# A helical minibinder against Cas2, one mutation at a time

The target is CRISPR-associated endoribonuclease Cas2 2, a member of the Cas2 family, which works with Cas1 when bacteria and archaea store fragments of foreign DNA.

Target sequence: MVRLVITYDIRKDKIRNKLFRLLERYGAWKQYSVFELEINPVHKVELFHSIADLIEDTDRVRIYDLCERCQGKITELGEVSPDKMQVVI

The site is mostly helical. The target's P41, V42, K44, V45, E46, F48, H49, A52 and D53 lie in helices, V2 lies in a strand, and M1, I55, E56 and D57 sit in loops. It therefore mixes greasy patches with charges of both signs.

The binder is a 91-residue minibinder that meets this surface mainly with its second helix.

Starting design: NSLERRGLLAYRRMMESAVEDARMTARETGDPALVRRVPDLWLEVLDKQLARVLRRFPPGSPSWLRLRRRARSLKAGARRAFREIARRMAQ

Backbone model:
């Protein structure tokens, strides 16, 4: 399993909404245009394939692999973001 | 050309990530089917990204031809790395 942070800047509302729903299937919304995922390598590259199919040439998606050490260094200031388990409804 | 060079650098980094993910899959699972599947899916992603980079340049232009040729060379190198990973797992 790897942990990913996915950030995006999507021009068209329709595409941005589709990306939001896609990412919700894999992980937790943290804040506007930021998701965190725990994912195995096969699901990771399947997700990348789906993102690549969805976005347009001028859209931007940045994806960070967080090593285990880096995951322990995440700091939240202000309102605490949702966890994946906390989004079960 | 700065745009050409940045495009090639980004593509190379994705290729390196694909190879590292394949190594992790072999090391952590030891499953031959997954060791084959991860590279196949990555190559599809890389092809899509290359197409995006190439669309920034007129087809057949010097930049387009250089990028395409260099990207093909990188892809051949990645395919060799994927084969080596699979071969080492079989030992």
């Amino acid at each position: 399993m790897v942990r990913l942070v996915i950030t995006y800047d999507i021009r068209k509302d329709k595409i941005r909404n589709k990306l939001f729903r896609l990412l919700e299937r894999y992980g937790a919304w943290k804040q506007y245009s930021v998701f965190e995922l725990e994912i195995n390598p096969v699901h990771k590259v399947e997700l990348f394939h789906s993102i690549a199919d969805l976005i347009e040439d001028t859209d931007r998606v940045r994806i960070y692999d967080l090593c285990e050490r880096c995951q322990g260094k995440i700091t939240e200031l202000g309102e605490v973001s949702p966890d994946k388990m906390q989004v079960v409804i | 050309n700065s745009l050409e060079r940045r495009g090639l650098l980004a593509y190379r980094r994705m290729m390196e990530s694909a190879v590292e993910d394949a190594r992790m899959t072999a090391r952590e699972t030891g499953d031959p089917a997954l060791v084959r599947r991860v590279p196949d899916l990555w190559l599809e992603v890389l092809d899509k990204q290359l197409a995006r980079v190439l669309r920034r340049f007129p087809p057949g232009s010097p930049s387009w031809l250089r990028l395409r040729r260099r990207a093909r060379s990188l892809k051949a190198g990645a395919r060799r790395a994927f084969r080596e990973i699979a071969r080492r797992m079989a030992q």

In the starting model, the binder's L34, R37 and V38 cover the target's V42, while L41, W42 and V45 continue along V45, F48 and H49. Charged and polar contacts surround them: binder D21 with target K44, R37 with E46, E44 with H49, K48 with D53, and R52 and R55 with D57. R52 also hydrogen-bonds to the backbone of target A52 and I55.

Every structure and every outcome below is a computer prediction, not a laboratory measurement. Each variant is compared with the template, meaning the best design so far.

1. Given L41I, the model would expect binding that is essentially unaltered, and the template stays as it was. L41 sits in helix 2 and rests on the target's V45. I41 keeps that contact and also reaches E46 and H49. Leucine and isoleucine are equally greasy and equal in size, which probably explains why the exchange is neutral.

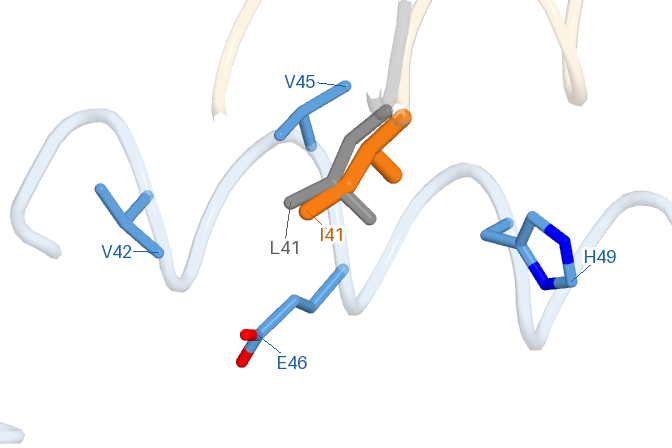
Close-up of L41I, with the old side chain gray, the new one orange and the target's V42, V45, E46 and H49 in blue. Each close-up shows one of several predicted models, with close polar atoms joined by dashes; the discussion ignores those that don't recur across predictions.

2. When introduced into this binder, R52I is predicted to impair binding to the target, so R52 is kept. In the template, this helix 2 arginine forms a salt bridge with target D57, hydrogen-bonds to the backbone of A52 and I55, and lies against I55. I52 only touches D57. Isoleucine has no charge to offer an aspartate, a likely reason for the loss.

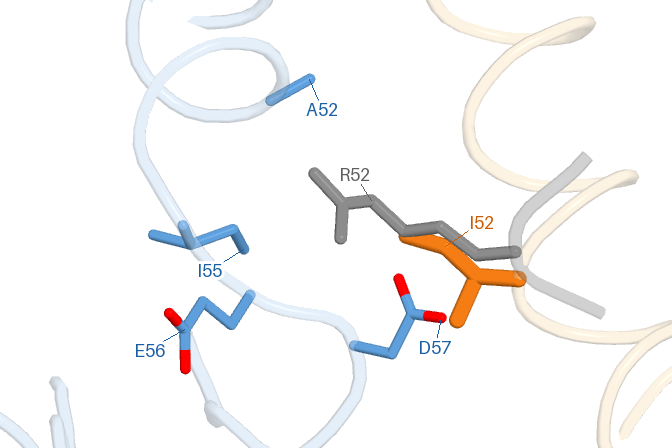
Close-up of R52I beside the target's A52, I55, E56 and D57.

3. Given L41M, the variant is expected to equal the running best in binding the target, and the template does not change. M41 still covers the target's V45 and adds contact with E46. Elsewhere, the binder's K48 gains a hydrogen bond to H49 and R52 gains contact with D57, yet no predicted benefit follows. Methionine is another greasy side chain, so this part of the site seems tolerant of shape.

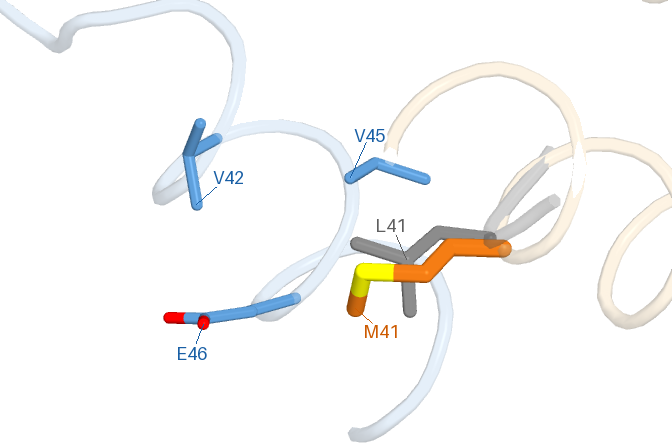
Close-up of L41M beside the target's V42, V45 and E46.

4. Variant D21Q/R52E behaves in the model as a severely compromised binder, and neither mutation is kept. In the template, helix 1's D21 pairs with target K44, though it also lies near the like-charged D65, and R52 pairs with D57. The model settles on no reliable placement for the variant, so its new contacts cannot be read. Placing a glutamate where an arginine met D57 probably invites repulsion, but the pair does not separate the two effects.

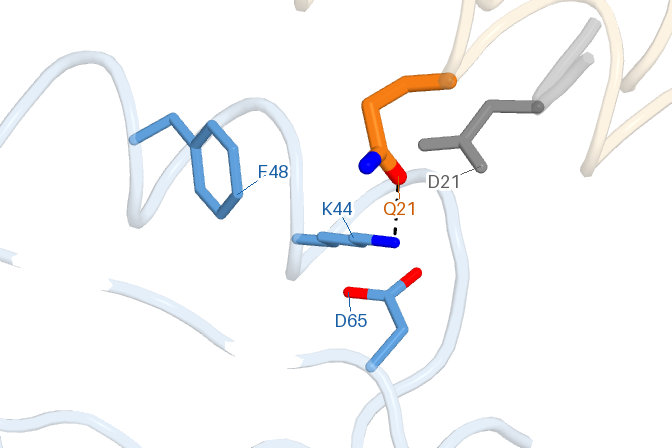
Close-up of D21Q beside the target's K44, F48 and D65.

5. Given L34F/K48E, the model would expect binding that is diminished, and the template stands. Both residues are in helix 2: L34 covers the target's V42, while K48 touches H49 and A52 and forms a salt bridge with D53. The variant's pose is too uncertain to show what replaces them. Reversing the charge opposite D53 is a plausible cause, although the larger F34 could also contribute.

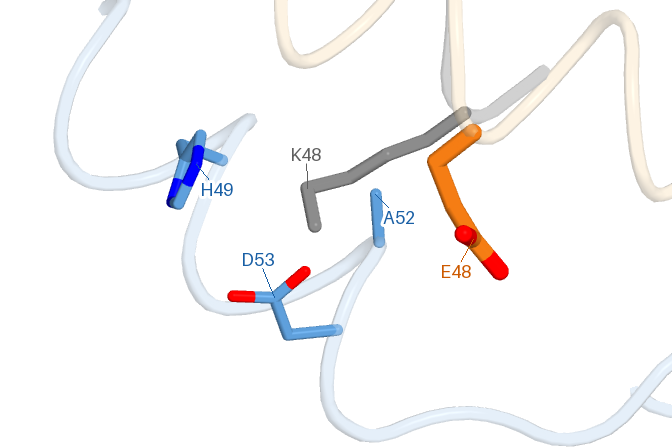
Close-up of K48E beside the target's H49, A52 and D53.

6. When introduced into this binder, W42Q is predicted to impair binding to the target, and W42 remains. This helix 2 tryptophan lies over the target's V45 and F48, in the greasy middle of the site. The model gives no dependable position for Q42. Glutamine is smaller, polar and not aromatic, so it is probably a poor substitute against a valine and a phenylalanine.

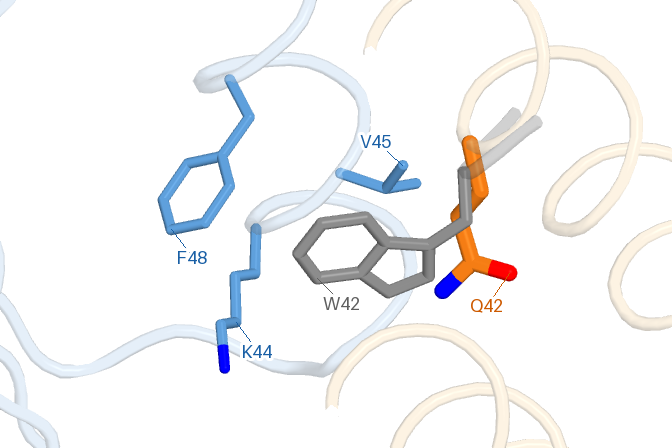
Close-up of W42Q beside the target's K44, V45 and F48.

7. Given D21Y/M24R, the variant is expected to fall far short of the running best in binding the target, and it is set aside. Both positions are in helix 1. D21 forms the salt bridge with target K44, while M24 makes only slight contact with V2. No trustworthy pose emerges for the variant. Losing the negative charge opposite K44 may well hurt, but the part played by R24 cannot be separated.

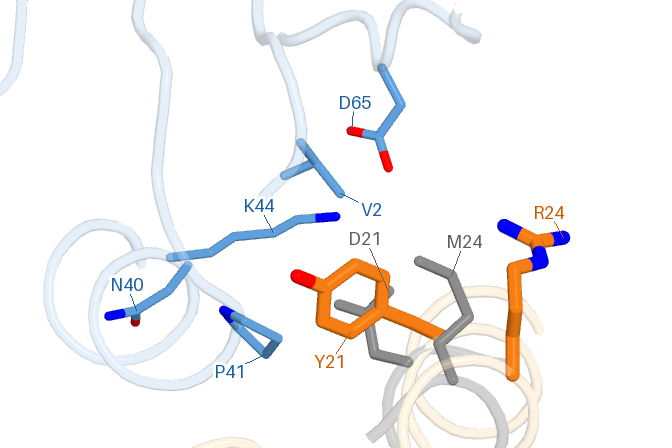
Close-up of D21Y/M24R beside the target's V2, N40, P41, K44 and D65.

8. Variant R37Y/V45I behaves in the model as a greatly improved binder, and both mutations are carried into a new template. In helix 2, R37 had touched the target's V42 and formed a salt bridge with E46. Y37 still touches V42, and now meets E46 through contact and a hydrogen bond. I45 keeps the contacts V45 had with target F48 and H49, and the binder's R52 gains contact with D57. Tyrosine can offer both an aromatic face and a polar group, which may suit a valine beside a glutamate. The pair does not show how much each mutation contributes.

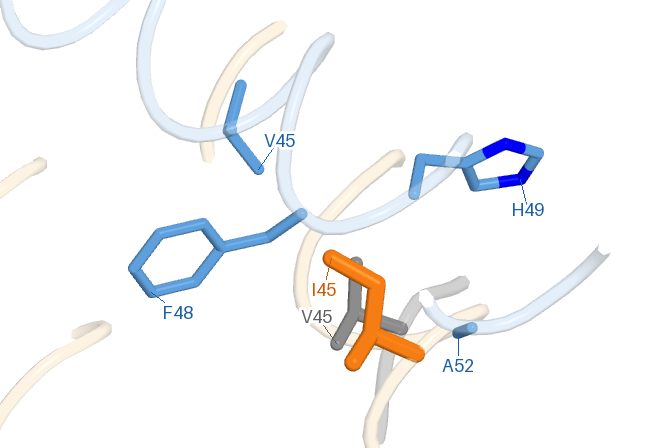
Close-up of V45I beside the target's V45, F48, H49 and A52.

9. Given D21P/I45H, the model would expect binding that is severely diminished, and the template keeps D21 and I45. There, D21 touches and salt-bridges target K44, and I45 lies against F48 and H49. The variant has no reliable pose. Proline is uncharged and tends to disrupt helices, while histidine is more polar than isoleucine. Either change could be harmful, and the trial cannot say which dominates.

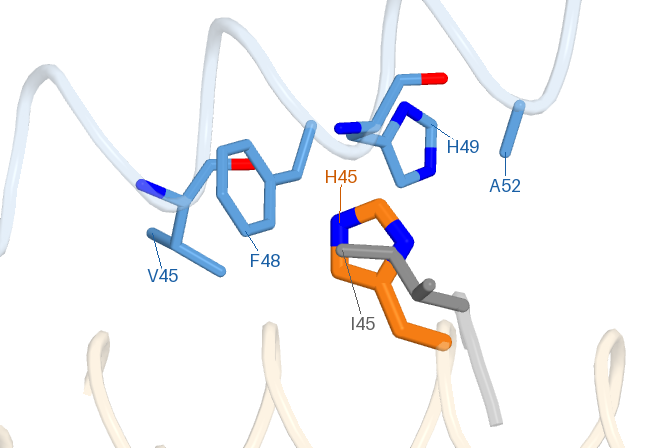
Close-up of I45H, laid onto the earlier design's pose, beside the target's V45, F48, H49 and A52.

10. When introduced into this binder, D21S/E28Q is predicted to impair binding to the target, and the template is unchanged. S21 loses the salt bridge with target K44 and only grazes P41. Q28, also in helix 1, now rests on P41, where E28 had only brushed M1 and P41. The new contact evidently does not compensate. The missing charge at position 21 is the likelier cause, though not an isolated one.

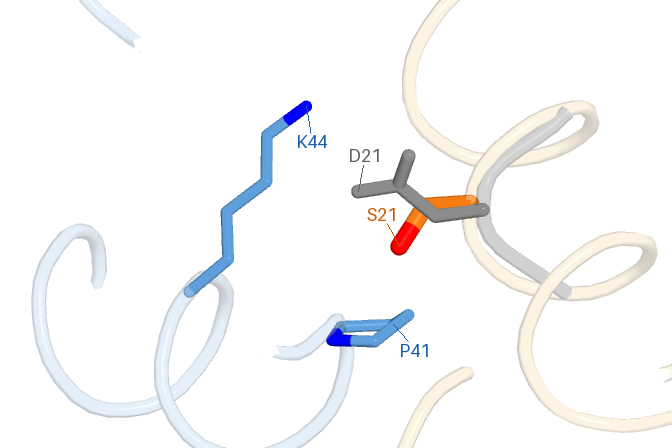
Close-up of D21S beside the target's P41 and K44.

11. Given M24E/K48A, the variant is expected to fall short of the running best in binding the target, and neither mutation is adopted. In the current template, M24 rests on the target's V2 and P41, and K48 forms a salt bridge with D53. E24 barely reaches P41, and A48 makes no steady contact. A greasy contact and a charge pair vanish together, so the loss is probably shared in some unknown proportion.

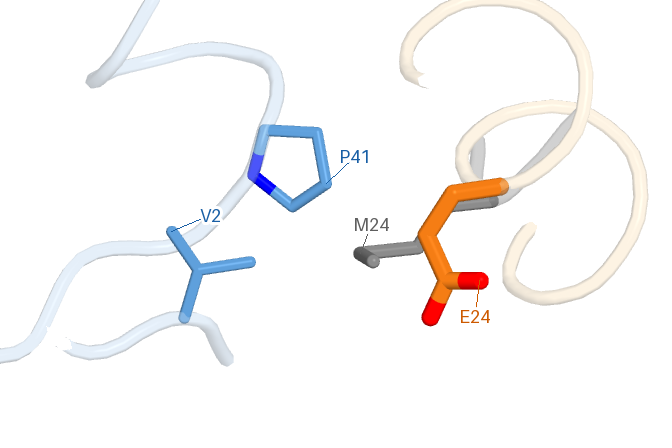
Close-up of M24E beside the target's V2 and P41.

12. Variant E44D behaves in the model as a binder equivalent to the running best, and the template retains E44. In helix 2, E44 touches the target's H49 and hydrogen-bonds to it. D44 does both as well. Aspartate is shorter but carries the same charge, which probably explains why so little changes.

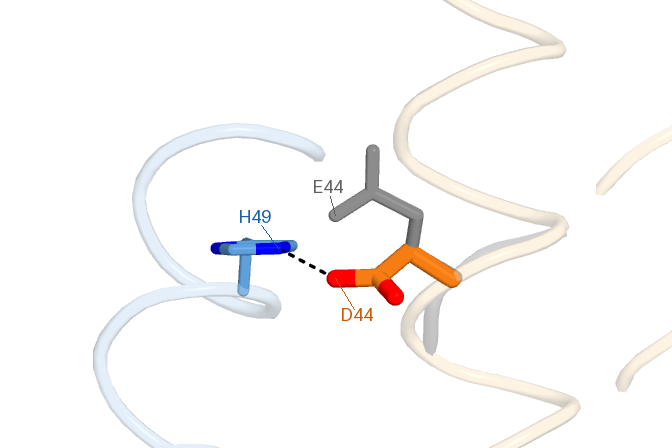
Close-up of E44D beside the target's H49.

13. Given R52Y, the model would expect binding that is diminished, and R52 stays. Y52 keeps a hydrogen bond to the backbone of target A52 and contact with D57. It loses the hydrogen bond to the backbone of I55 and the salt bridge with D57. As with the earlier isoleucine, the likely problem is the missing positive charge.

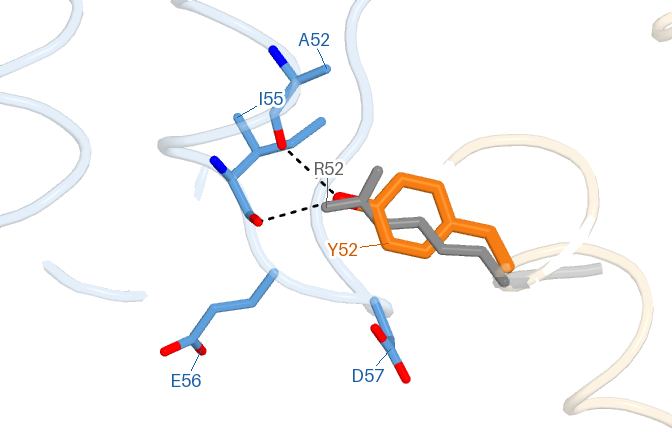
Close-up of R52Y beside the target's A52, I55, E56 and D57.

14. When introduced into this binder, R12L/Y37R is predicted to impair binding to the target severely, and the template keeps R12 and Y37. Position 12, in helix 1, has no steady target contact before or after. R37 restores the salt bridge with target E46 but gives up the contact with V42. Arginine lacks tyrosine's aromatic ring, a probable disadvantage here, although an indirect effect of R12L cannot be excluded.

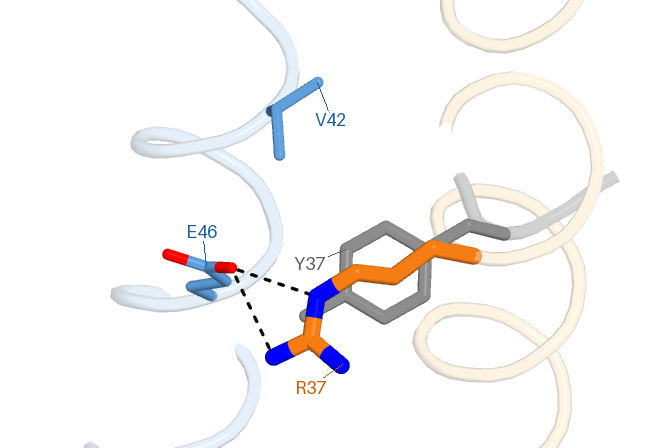
Close-up of Y37R beside the target's V42 and E46.

15. Given F57L, the variant is expected to surpass the running best in binding the target, and it becomes the new template. Position 57 is in a loop and touches nothing on the target, with either side chain. The only recorded gain is elsewhere, where the binder's D21 now also rests on P41. The contacts do not really explain the improvement.

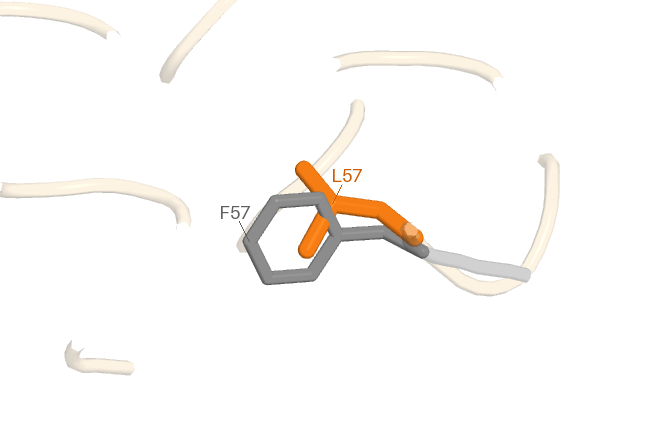
Close-up of F57L, where no target residue is near enough to be drawn.

16. Variant V38T behaves in the model as a compromised binder, and V38 is retained. In helix 2, both V38 and T38 touch the target's V42 and V45, while D21 loses its contact with P41. Threonine is close to valine in size but more polar, so a poorer match to two valines is the likeliest reason.

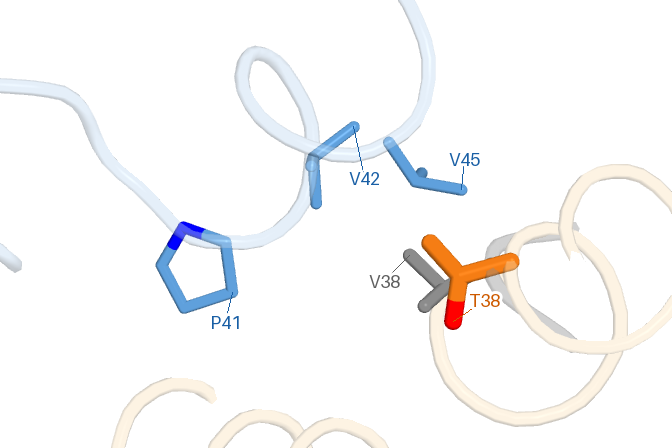
Close-up of V38T beside the target's P41, V42 and V45.

The best design is therefore the template from the fifteenth trial, which carries R37Y, V45I and F57L. It is predicted to bind far better than the starting design, and its modelled interface is confident.

Final design: NSLERRGLLAYRRMMESAVEDARMTARETGDPALVRYVPDLWLEILDKQLARVLRRLPPGSPSWLRLRRRARSLKAGARRAFREIARRMAQ

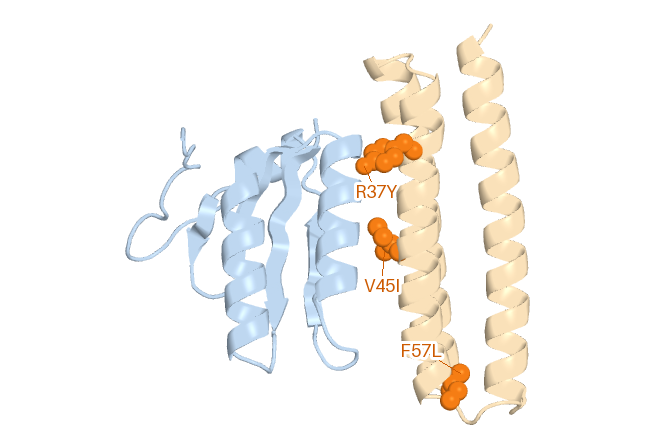
The whole final complex, with the target pale blue, the binder pale orange and the side chains that differ from the start shown as orange spheres.

What does this target want from a binder? The predictions favor a greasy strip along helix 2, facing the target's V42, V45 and F48. Tryptophan at 42 and valine at 38 each outrank the more polar residue tried there. Position 41 accepts leucine, isoleucine or methionine. Leucine at 34 and isoleucine at 45 belong to the best design, but their replacements were tested only in pairs. At 37, tyrosine looks better than arginine beside V42 and E46, again on evidence from pairs.

Around that strip, charges should oppose those of the target. Arginine at 52 is the best supported, since isoleucine and tyrosine each fail alone. Lysine at 48 suits D53, and an acid at 21 suits K44, though every test of these two came with a second mutation. At 44, either acid serves opposite H49. In helix 1, methionine at 24 appears preferable to a charged residue, with the same caution.

Avoid polar replacements within the greasy strip, and avoid losing or reversing the charges that face D53, D57 and K44. Finally, leucine at 57 is favored without touching the target, a reminder that contacts alone do not account for every prediction.